# Fitting a helical minibinder to a cupin barrel

A phenylalanine sits among leucines and isoleucines on the strands of this target, forming an oily patch with charged residues around its rim. The target is a Cupin 2 conserved barrel domain protein from the Terrabacteria group.

Target sequence: MQVIRKGSAPVERGTTFTGETTLERYLAGGAEGISLSVVHFKDGSRTHWHEHPGEQILFILEGRGRVGTEDEEIEVGPGDVIYTGPGERHWHGAAPGASMTHISITRGGPPVWGEPPE

Starting binder, 67 residues: SNALNLENVDMREVLRRGWAAFEERYEEEREERLAEGGFDEDDREEVTREGAEAFVEAFLEAIEEAQ

Modelled complex:
């Protein structure tokens, strides 16, 4: 059993991002659980390319975001929901010159990180 | 396949509750800062974090209720 106190998630700077990005981790679910985080991107910061062994849901709360795959890039905004399936290689983050905040829900354990997007 | 989808959890509704909580807290906190004299970028970041916390609280509560 794990108890998560309201307001207790530490703010951390992420290491697999192109710029200033901070994370608040509420659940660290492991292979069978759900991971739940809030992620704040500043000044056009984006994740590196990555994929998850399970599903990922991103819920955009504030700002202007972008999501990219090898085939397309799509701008996203508040209220939008993005779903990526197992092994689907992608990146996401803030649009150029913008900030963005999203909820991240994932399952199946840690992502496989790749190179920064161009 | 819905292997991650719990039989008793309607994720659409859970996410709707989270979003509603975000919107309510965001607006409440934004109005407070405006009454204090403005709403700059630092205020927006703080209010967004407050709203995001409300989202998470409502999300976890809704998950627990569905169990």
């Amino acid at each position: 059993m794990q108890v998560i106190r309201k307001g207790s998630a530490p703010v951390e700077r992420g290491t697999t991002f192109t710029g200033e990005t901070t994370l608040e981790r509420y659940l660290a679910g492991g292979a069978e659980g759900i991971s739940l985080s809030v992620v704040h991107f500043k000044d056009g910061s984006r994740t590196h390319w990555h994929e998850h062994p399970g599903e990922q849901i991103l819920f955009i709360l504030e700002g202007r975001g972008r999501v990219g795959t090898e085939d397309e890039e799509i701008e996203v905004g508040p209220g939008d929901v993005i779903y990526t399936g197992p092994g689907e290689r992608h990146w996401h983050g803030a649009a150029p010159g913008a900030s963005m905040t999203h909820i991240s829900i994932t399952r199946g354990g840690p992502p496989v990180w790749g190179e920064p997007p161009e | 396949s819905n292997a991650l989808n719990l039989e008793n959890v309607d994720m659409r509704e859970v996410l709707r509750r989270g979003w509603a909580a975000f919107e309510e807290r965001y607006e409440e906190e934004r109005e407070e800062r405006l009454a204090e004299g403005g709403f700059d970028e630092d205020d927006r970041e703080e209010v967004t974090r407050e709203g995001a916390e409300a989202f998470v609280e409502a999300f976890l509560e809704a998950i627990e209720e569905a169990q």

The structures here are computed, and every change in binding is a prediction that has not been measured.

That phenylalanine is the target's Phe59. Binder helix 1 covers it and the nearby Leu61 with Leu15, Trp19 and Phe22, while helix 2 adds Phe55 and runs across the neighboring strands. A loop precedes helix 1. Each mutant is made from, and compared with, the best design so far, called the parent.

## 1. Positions 22, 45 and 49

Swapping phenylalanine 22 to tryptophan, glutamate 45 to leucine and arginine 49 to alanine makes predicted affinity fall sharply. The mutant has no reliable docked structure. In the parent, Phe22 rests on target Leu61, Glu45 pairs with target Lys42, and Arg49 hydrogen-bonds to target Thr22 and His40 while forming a salt bridge with Glu24. Alanine cannot replace that polar network, though the larger ring at 22 or the lost charge at 45 may also matter.

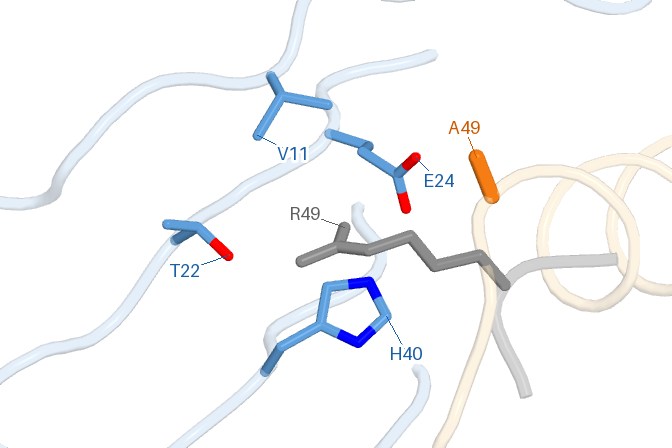
Arginine 49 to alanine, overlaid on the parent's pose, with the old side chain gray, the new one orange, and target Val11, Thr22, Glu24 and His40 blue. Throughout, dashed lines are the polar contacts of just the one model drawn; a bond that most other predictions lack is treated as absent in the text.

## 2. Positions 4, 7 and 45

Leucine 4 to valine, glutamate 7 to aspartate and glutamate 45 to phenylalanine are together predicted to improve binding. In the loop, Asp7 forms a salt bridge with target Arg107, where the longer glutamate had no stable partner. On helix 2, Phe45 lies against target Lys42, replacing a charge pair with packing. Neither residue at 4 makes a lasting contact. The credit cannot be divided, and all three swaps enter the new parent.

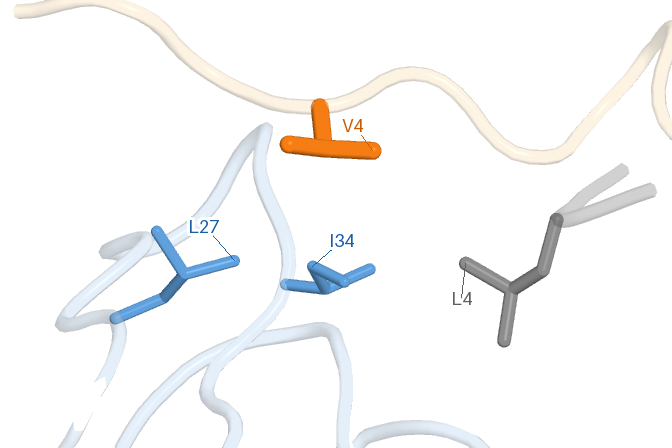
Leucine 4 to valine near target Leu27 and Ile34, with the old binder overlaid on the new pose.

## 3. Positions 4, 44 and 59

The combination of valine 4 to alanine, arginine 44 to glutamine and phenylalanine 59 to leucine is computed to be strongly unfavorable. No dependable complex emerges. In the parent, Val4 has no stable contact and Arg44 only grazes target Glu62, but the binder's Phe59 covers target Leu36 and Ile105. Shrinking that ring is the likeliest cause, although it is not tested alone.

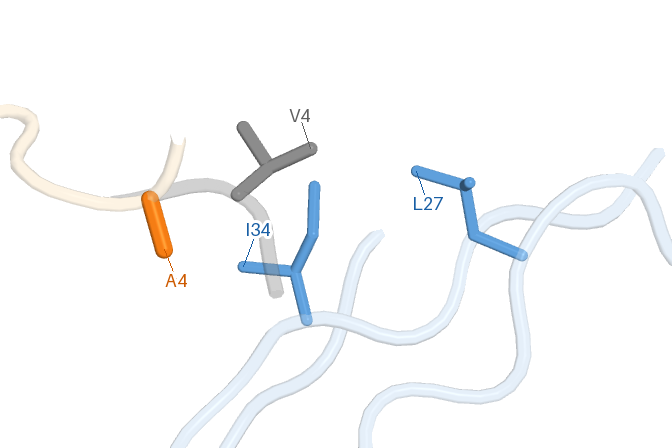
Valine 4 to alanine on the parent's pose, near target Leu27 and Ile34.

## 4. Positions 6, 48 and 63

With leucine 6 to isoleucine, threonine 48 to valine and isoleucine 63 to valine, predicted affinity rises. Ile6 keeps leucine's contact with target Ile34 and also reaches Arg107. On helix 2, Val48 sits against target Glu62 and Thr101 as threonine did, with a methyl in place of the hydroxyl. Position 63 has no regular partner either way.

The loop also gains hydrogen bonds: from the Asn2 backbone to target Gln2, from the Val4 backbone to that of target Ile34, and from Asn5 to the backbone of target Glu32. Beta-branched isoleucine may encourage an extended chain that suits this pairing, but no swap is isolated. This mutant becomes the parent.

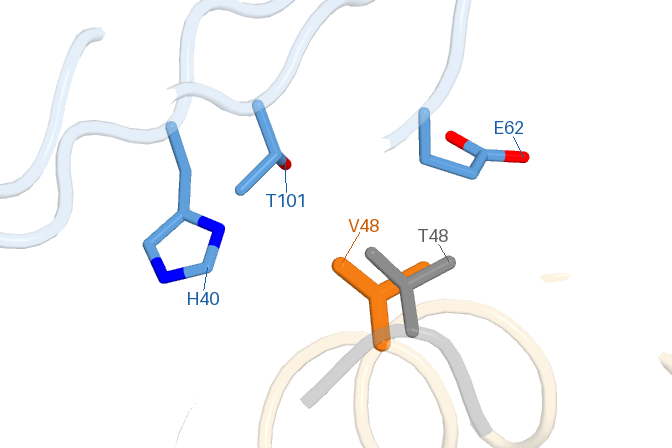
Threonine 48 to valine, with target His40, Glu62 and Thr101.

## 5. Position 22

Phenylalanine 22 to aspartate is predicted to impair binding severely. The model can no longer place the binder with certainty. The helix 1 ring covered target Leu61, and a short carboxylate probably both uncovers that leucine and brings negative charge close to target Glu62.

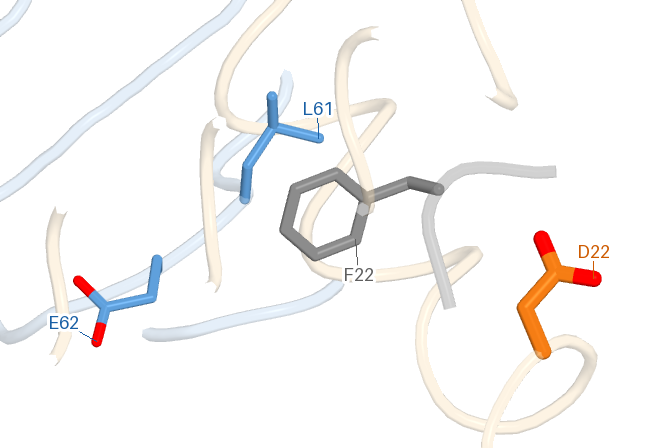
Phenylalanine 22 to aspartate on the parent's pose, beside target Leu61 and Glu62.

## 6. Positions 2, 15 and 48

Predicted affinity falls steeply for asparagine 2 to glutamine, leucine 15 to phenylalanine and valine 48 to lysine. The docking becomes uncertain. Asn2 bonded through its backbone, which glutamine could also do. Leu15, however, fitted against target Phe59, and Val48 against target Glu62 and Thr101. Both replacements are larger, so crowding at either site is plausible, even though lysine complements the glutamate's charge.

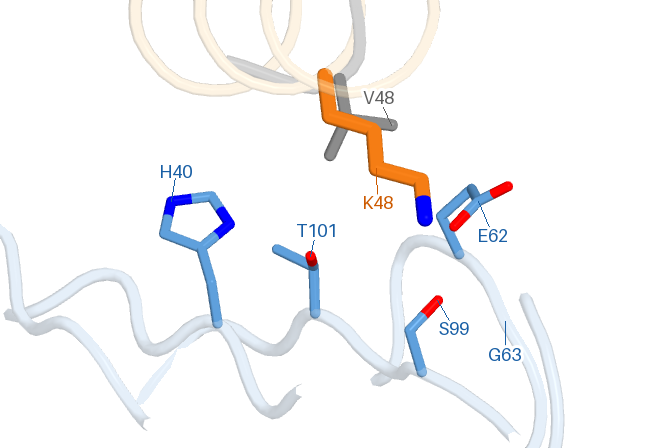
Valine 48 to lysine on the parent's pose, among target His40, Glu62, Ser99 and Thr101.

## 7. Positions 5, 45 and 55

Asparagine 5 to aspartate, phenylalanine 45 to isoleucine and phenylalanine 55 to methionine are computed to be highly unfavorable. No trustworthy arrangement is found. In this parent, Asn5 bonds to the backbone of target Glu32, Phe45 lies on target His40, and Phe55 spans target Phe59, Leu61 and Ile103. Aspartate lacks the amide's hydrogen-bond donor, and the other swaps remove flat rings, so any of them could be responsible.

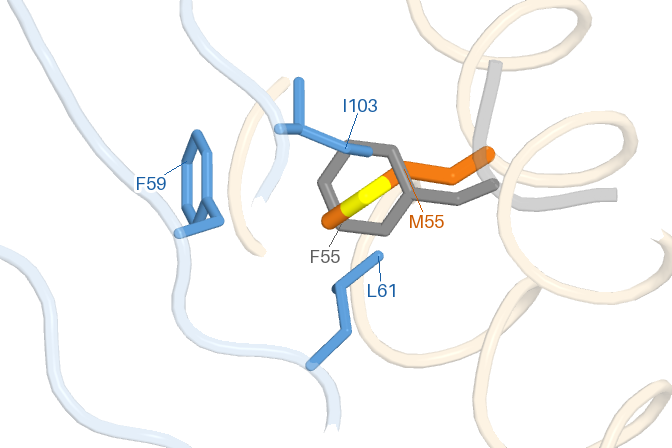
Phenylalanine 55 to methionine, with target Phe59, Leu61 and Ile103.

## 8. Positions 4, 15 and 55

Changing valine 4 to histidine, leucine 15 to valine and phenylalanine 55 to histidine is predicted to impair binding greatly. The binder finds no settled position. All three original residues touch hydrophobic surface: Val4 now lies on target Leu27 and Ile34, while Leu15 and Phe55 meet target Phe59. Histidine is probably too polar for such sites, and valine may be too short at 15, but the effects cannot be separated.

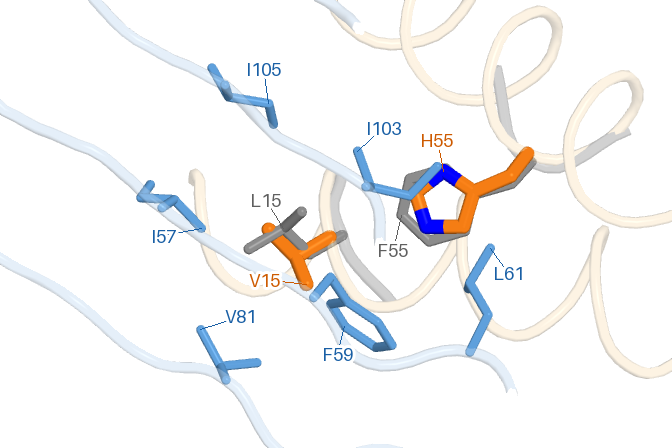
Phenylalanine 55 to histidine and leucine 15 to valine on the parent's pose, with target Ile57, Phe59, Leu61 and Ile103.

## 9. Positions 3, 45 and 48

For alanine 3 to serine, phenylalanine 45 to arginine and valine 48 to leucine, predicted affinity falls. Ser3 gives up alanine's contact with target Glu32 and just brushes Gln2 and Gly33. Arg45 finds no stable partner where the ring lay on target His40, although Leu48 now reaches that histidine while retaining valine's contacts. Binder Tyr26 gains a hydrogen bond to target Glu62, and binder Arg44 loses one to target Ser99. The lost ring packing may outweigh the gains.

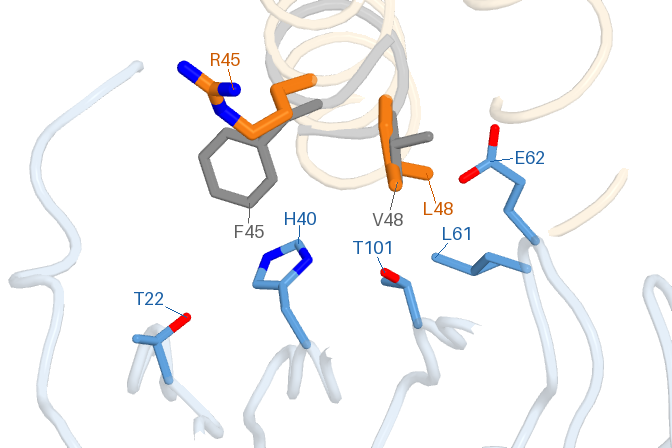
Valine 48 to leucine and phenylalanine 45 to arginine, with target Thr22, His40, Glu62 and Thr101.

## 10. Position 7

Aspartate 7 to tyrosine causes a large fall in predicted affinity. The ring packs against target Arg107, but the salt bridge is gone. Binder Val4 also loses its packing on target Ile34, Asn5 its bond to target Glu32, and binder Tyr26 its contact with target Glu62. The short acid seems to anchor the whole loop.

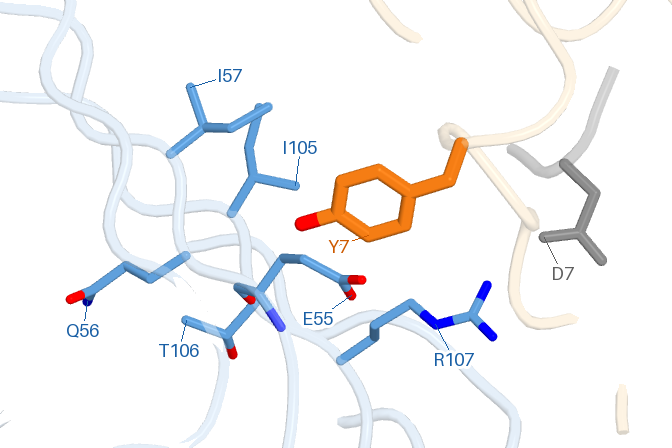
Aspartate 7 to tyrosine, with target Glu55, Ile57, Ile105 and Arg107.

## 11. Position 3

Alanine 3 to asparagine leaves predicted binding essentially unchanged. The loop residue's contact shifts from target Glu32 to Gly33, and binder Asn2 loses its backbone bond to target Gln2. These contacts at the tip of the chain apparently count for little. The parent keeps alanine.

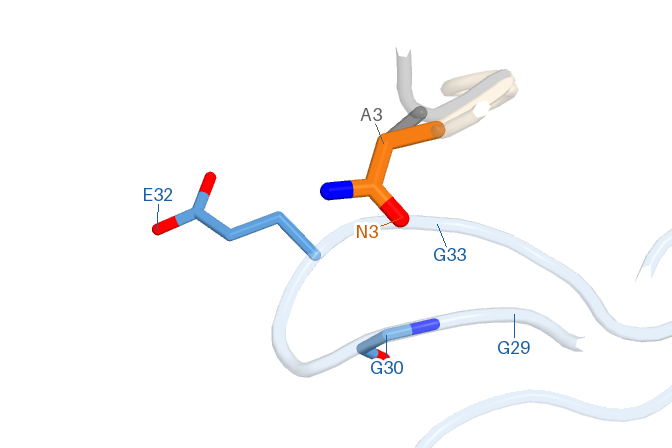
Alanine 3 to asparagine, beside target Gly29, Gly30, Glu32 and Gly33.

## 12. Position 15

On its own, leucine 15 to tyrosine is computed to be very unfavorable. There is no convincing bound structure. Leucine on helix 1 fitted against target Phe59, where a bulky ring with a polar hydroxyl presumably fits poorly. The earlier phenylalanine and valine mutants are consistent with a preference for leucine, though both carried other swaps.

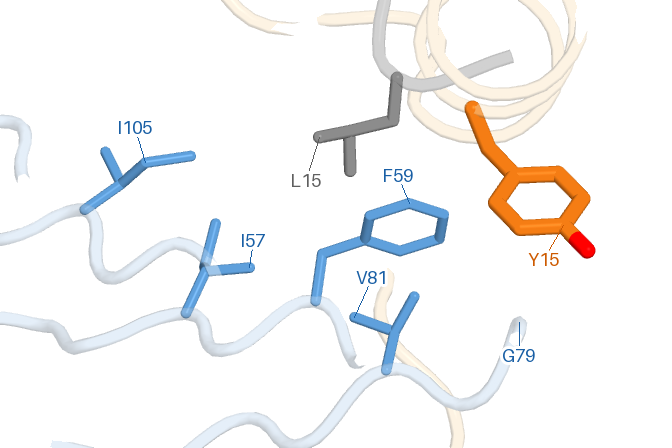
Leucine 15 to tyrosine, with target Ile57, Phe59, Val81 and Ile105.

## 13. Position 26

Predicted affinity falls a long way with tyrosine 26 to asparagine. The complex is no longer reliably modelled. The binder's tyrosine reached from helix 1 to lie against target Glu62. Asparagine may be too short to engage it, and is also a poor helix former.

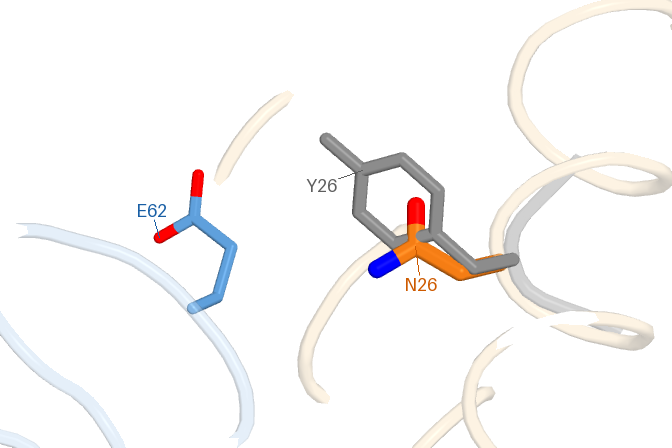
Tyrosine 26 to asparagine on the parent's pose, near target Glu62.

## 14. Positions 3, 45 and 52

Alanine 3 to glycine, phenylalanine 45 to tryptophan and alanine 52 to leucine are predicted to impair binding badly. No clear binding mode remains. In the parent, Ala3 touches target Glu32, Phe45 target His40, and Ala52 target Val38. Alanine's contact implies that helix 2 runs close to the strand, so leucine could push it away. The larger tryptophan or a more flexible loop could also contribute.

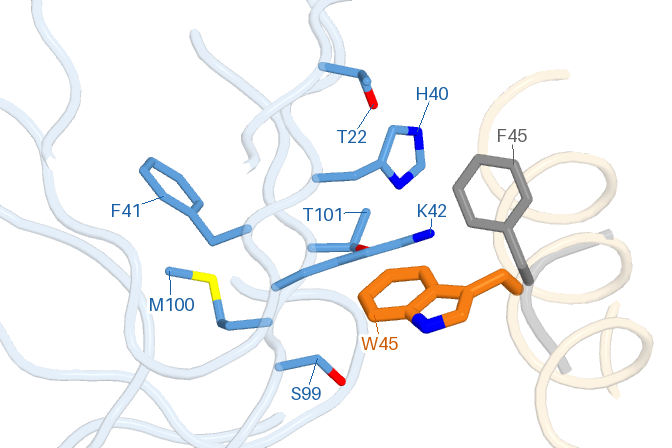
Phenylalanine 45 to tryptophan on the parent's pose, with target Thr22, His40, Lys42 and Thr101.

## 15. Position 57

Reversing a charge, glutamate 57 to lysine, is computed to be about neutral. Glu57 on helix 2 has no lasting contact in this parent, and lysine adds a touch on target Ile4 without clear benefit. The position looks peripheral, and glutamate stays.

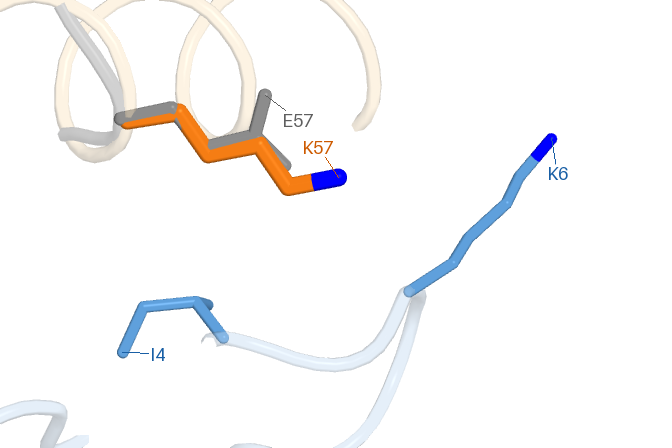
Glutamate 57 to lysine, near target Ile4 and Lys6.

## 16. Position 26

Tyrosine 26 to lysine is predicted to improve binding. Where the ring lay against target Glu62, lysine forms a salt bridge with it, while binder Arg44 gives up its own bridge to Glu62 and its hydrogen bond to target Ser99. Taken with asparagine, this suggests that the position needs reach, and that a positive charge serves better than a ring. Lys26 is carried forward.

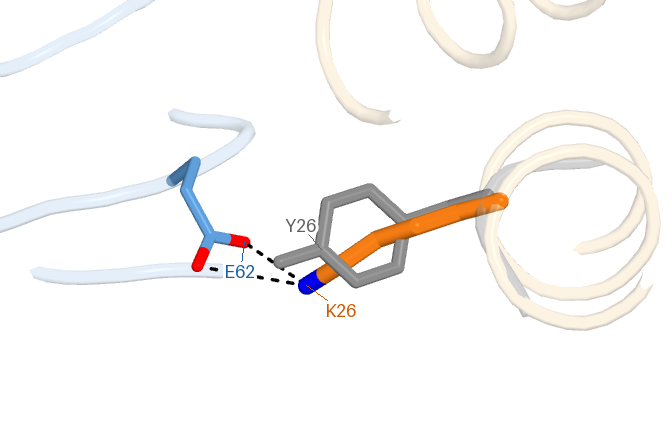
Tyrosine 26 to lysine, with target Glu62.

## 17. Position 53

When glutamate 53 is shortened to aspartate, predicted affinity falls. The helix 2 residue still packs on target Lys6 and even gains a hydrogen bond to the target's Tyr26, so the contacts do not explain the loss. Aspartate's weaker helix propensity is one possibility. Glu53 is retained.

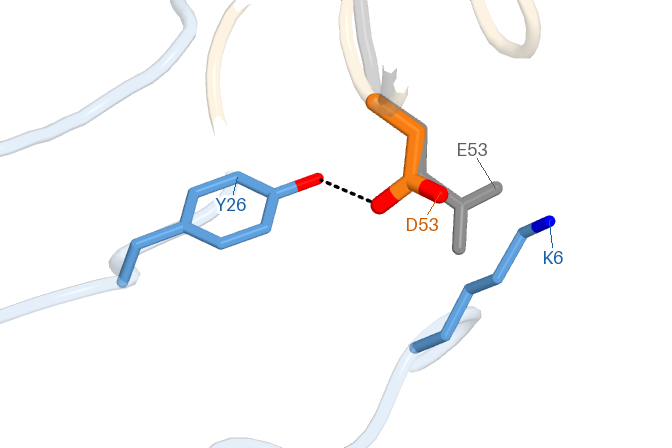
Glutamate 53 to aspartate, with target Lys6 and Tyr26.

## The best design

Mutant 16 is the best overall, with a confidently modelled interface and predicted binding far better than at the start. It carries Val4, Ile6, Asp7, Lys26, Phe45, Val48 and Val63.

Final sequence: SNAVNIDNVDMREVLRRGWAAFEERKEEEREERLAEGGFDEDDRFEVVREGAEAFVEAFLEAVEEAQ

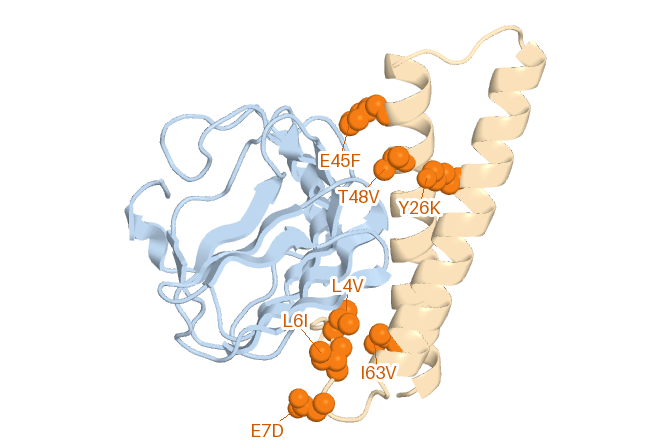
The final complex, with the target pale blue, the binder pale orange and the side chains that differ from the start as orange spheres.

## What this target wants

The predictions favor a close hydrophobic fit over target Phe59 and Leu61, supplied by binder Leu15, Trp19, Phe22 and Phe55. Tyrosine at 15 and aspartate at 22 are each computed to be very costly, while Trp19 is never varied. Along helix 2, the favored design keeps phenylalanine at 45 and 59, over target His40 and Leu36, compact residues at 48 and 52, and Arg49 against target Glu24. The evidence for these comes from combined swaps.

At the rim, the predictions favor a long cation at binder position 26 for target Glu62 and a short acid at 7 for target Arg107. Beta-branched Val4 and Ile6 accompany the loop's pairing with target Ile34. Positions 3 and 57 tolerate the single swaps tried.

The modelled results argue against extra bulk or polarity over the hydrophobic patch, an aromatic replacement for Asp7, and shortening the side chain at 26 or 53.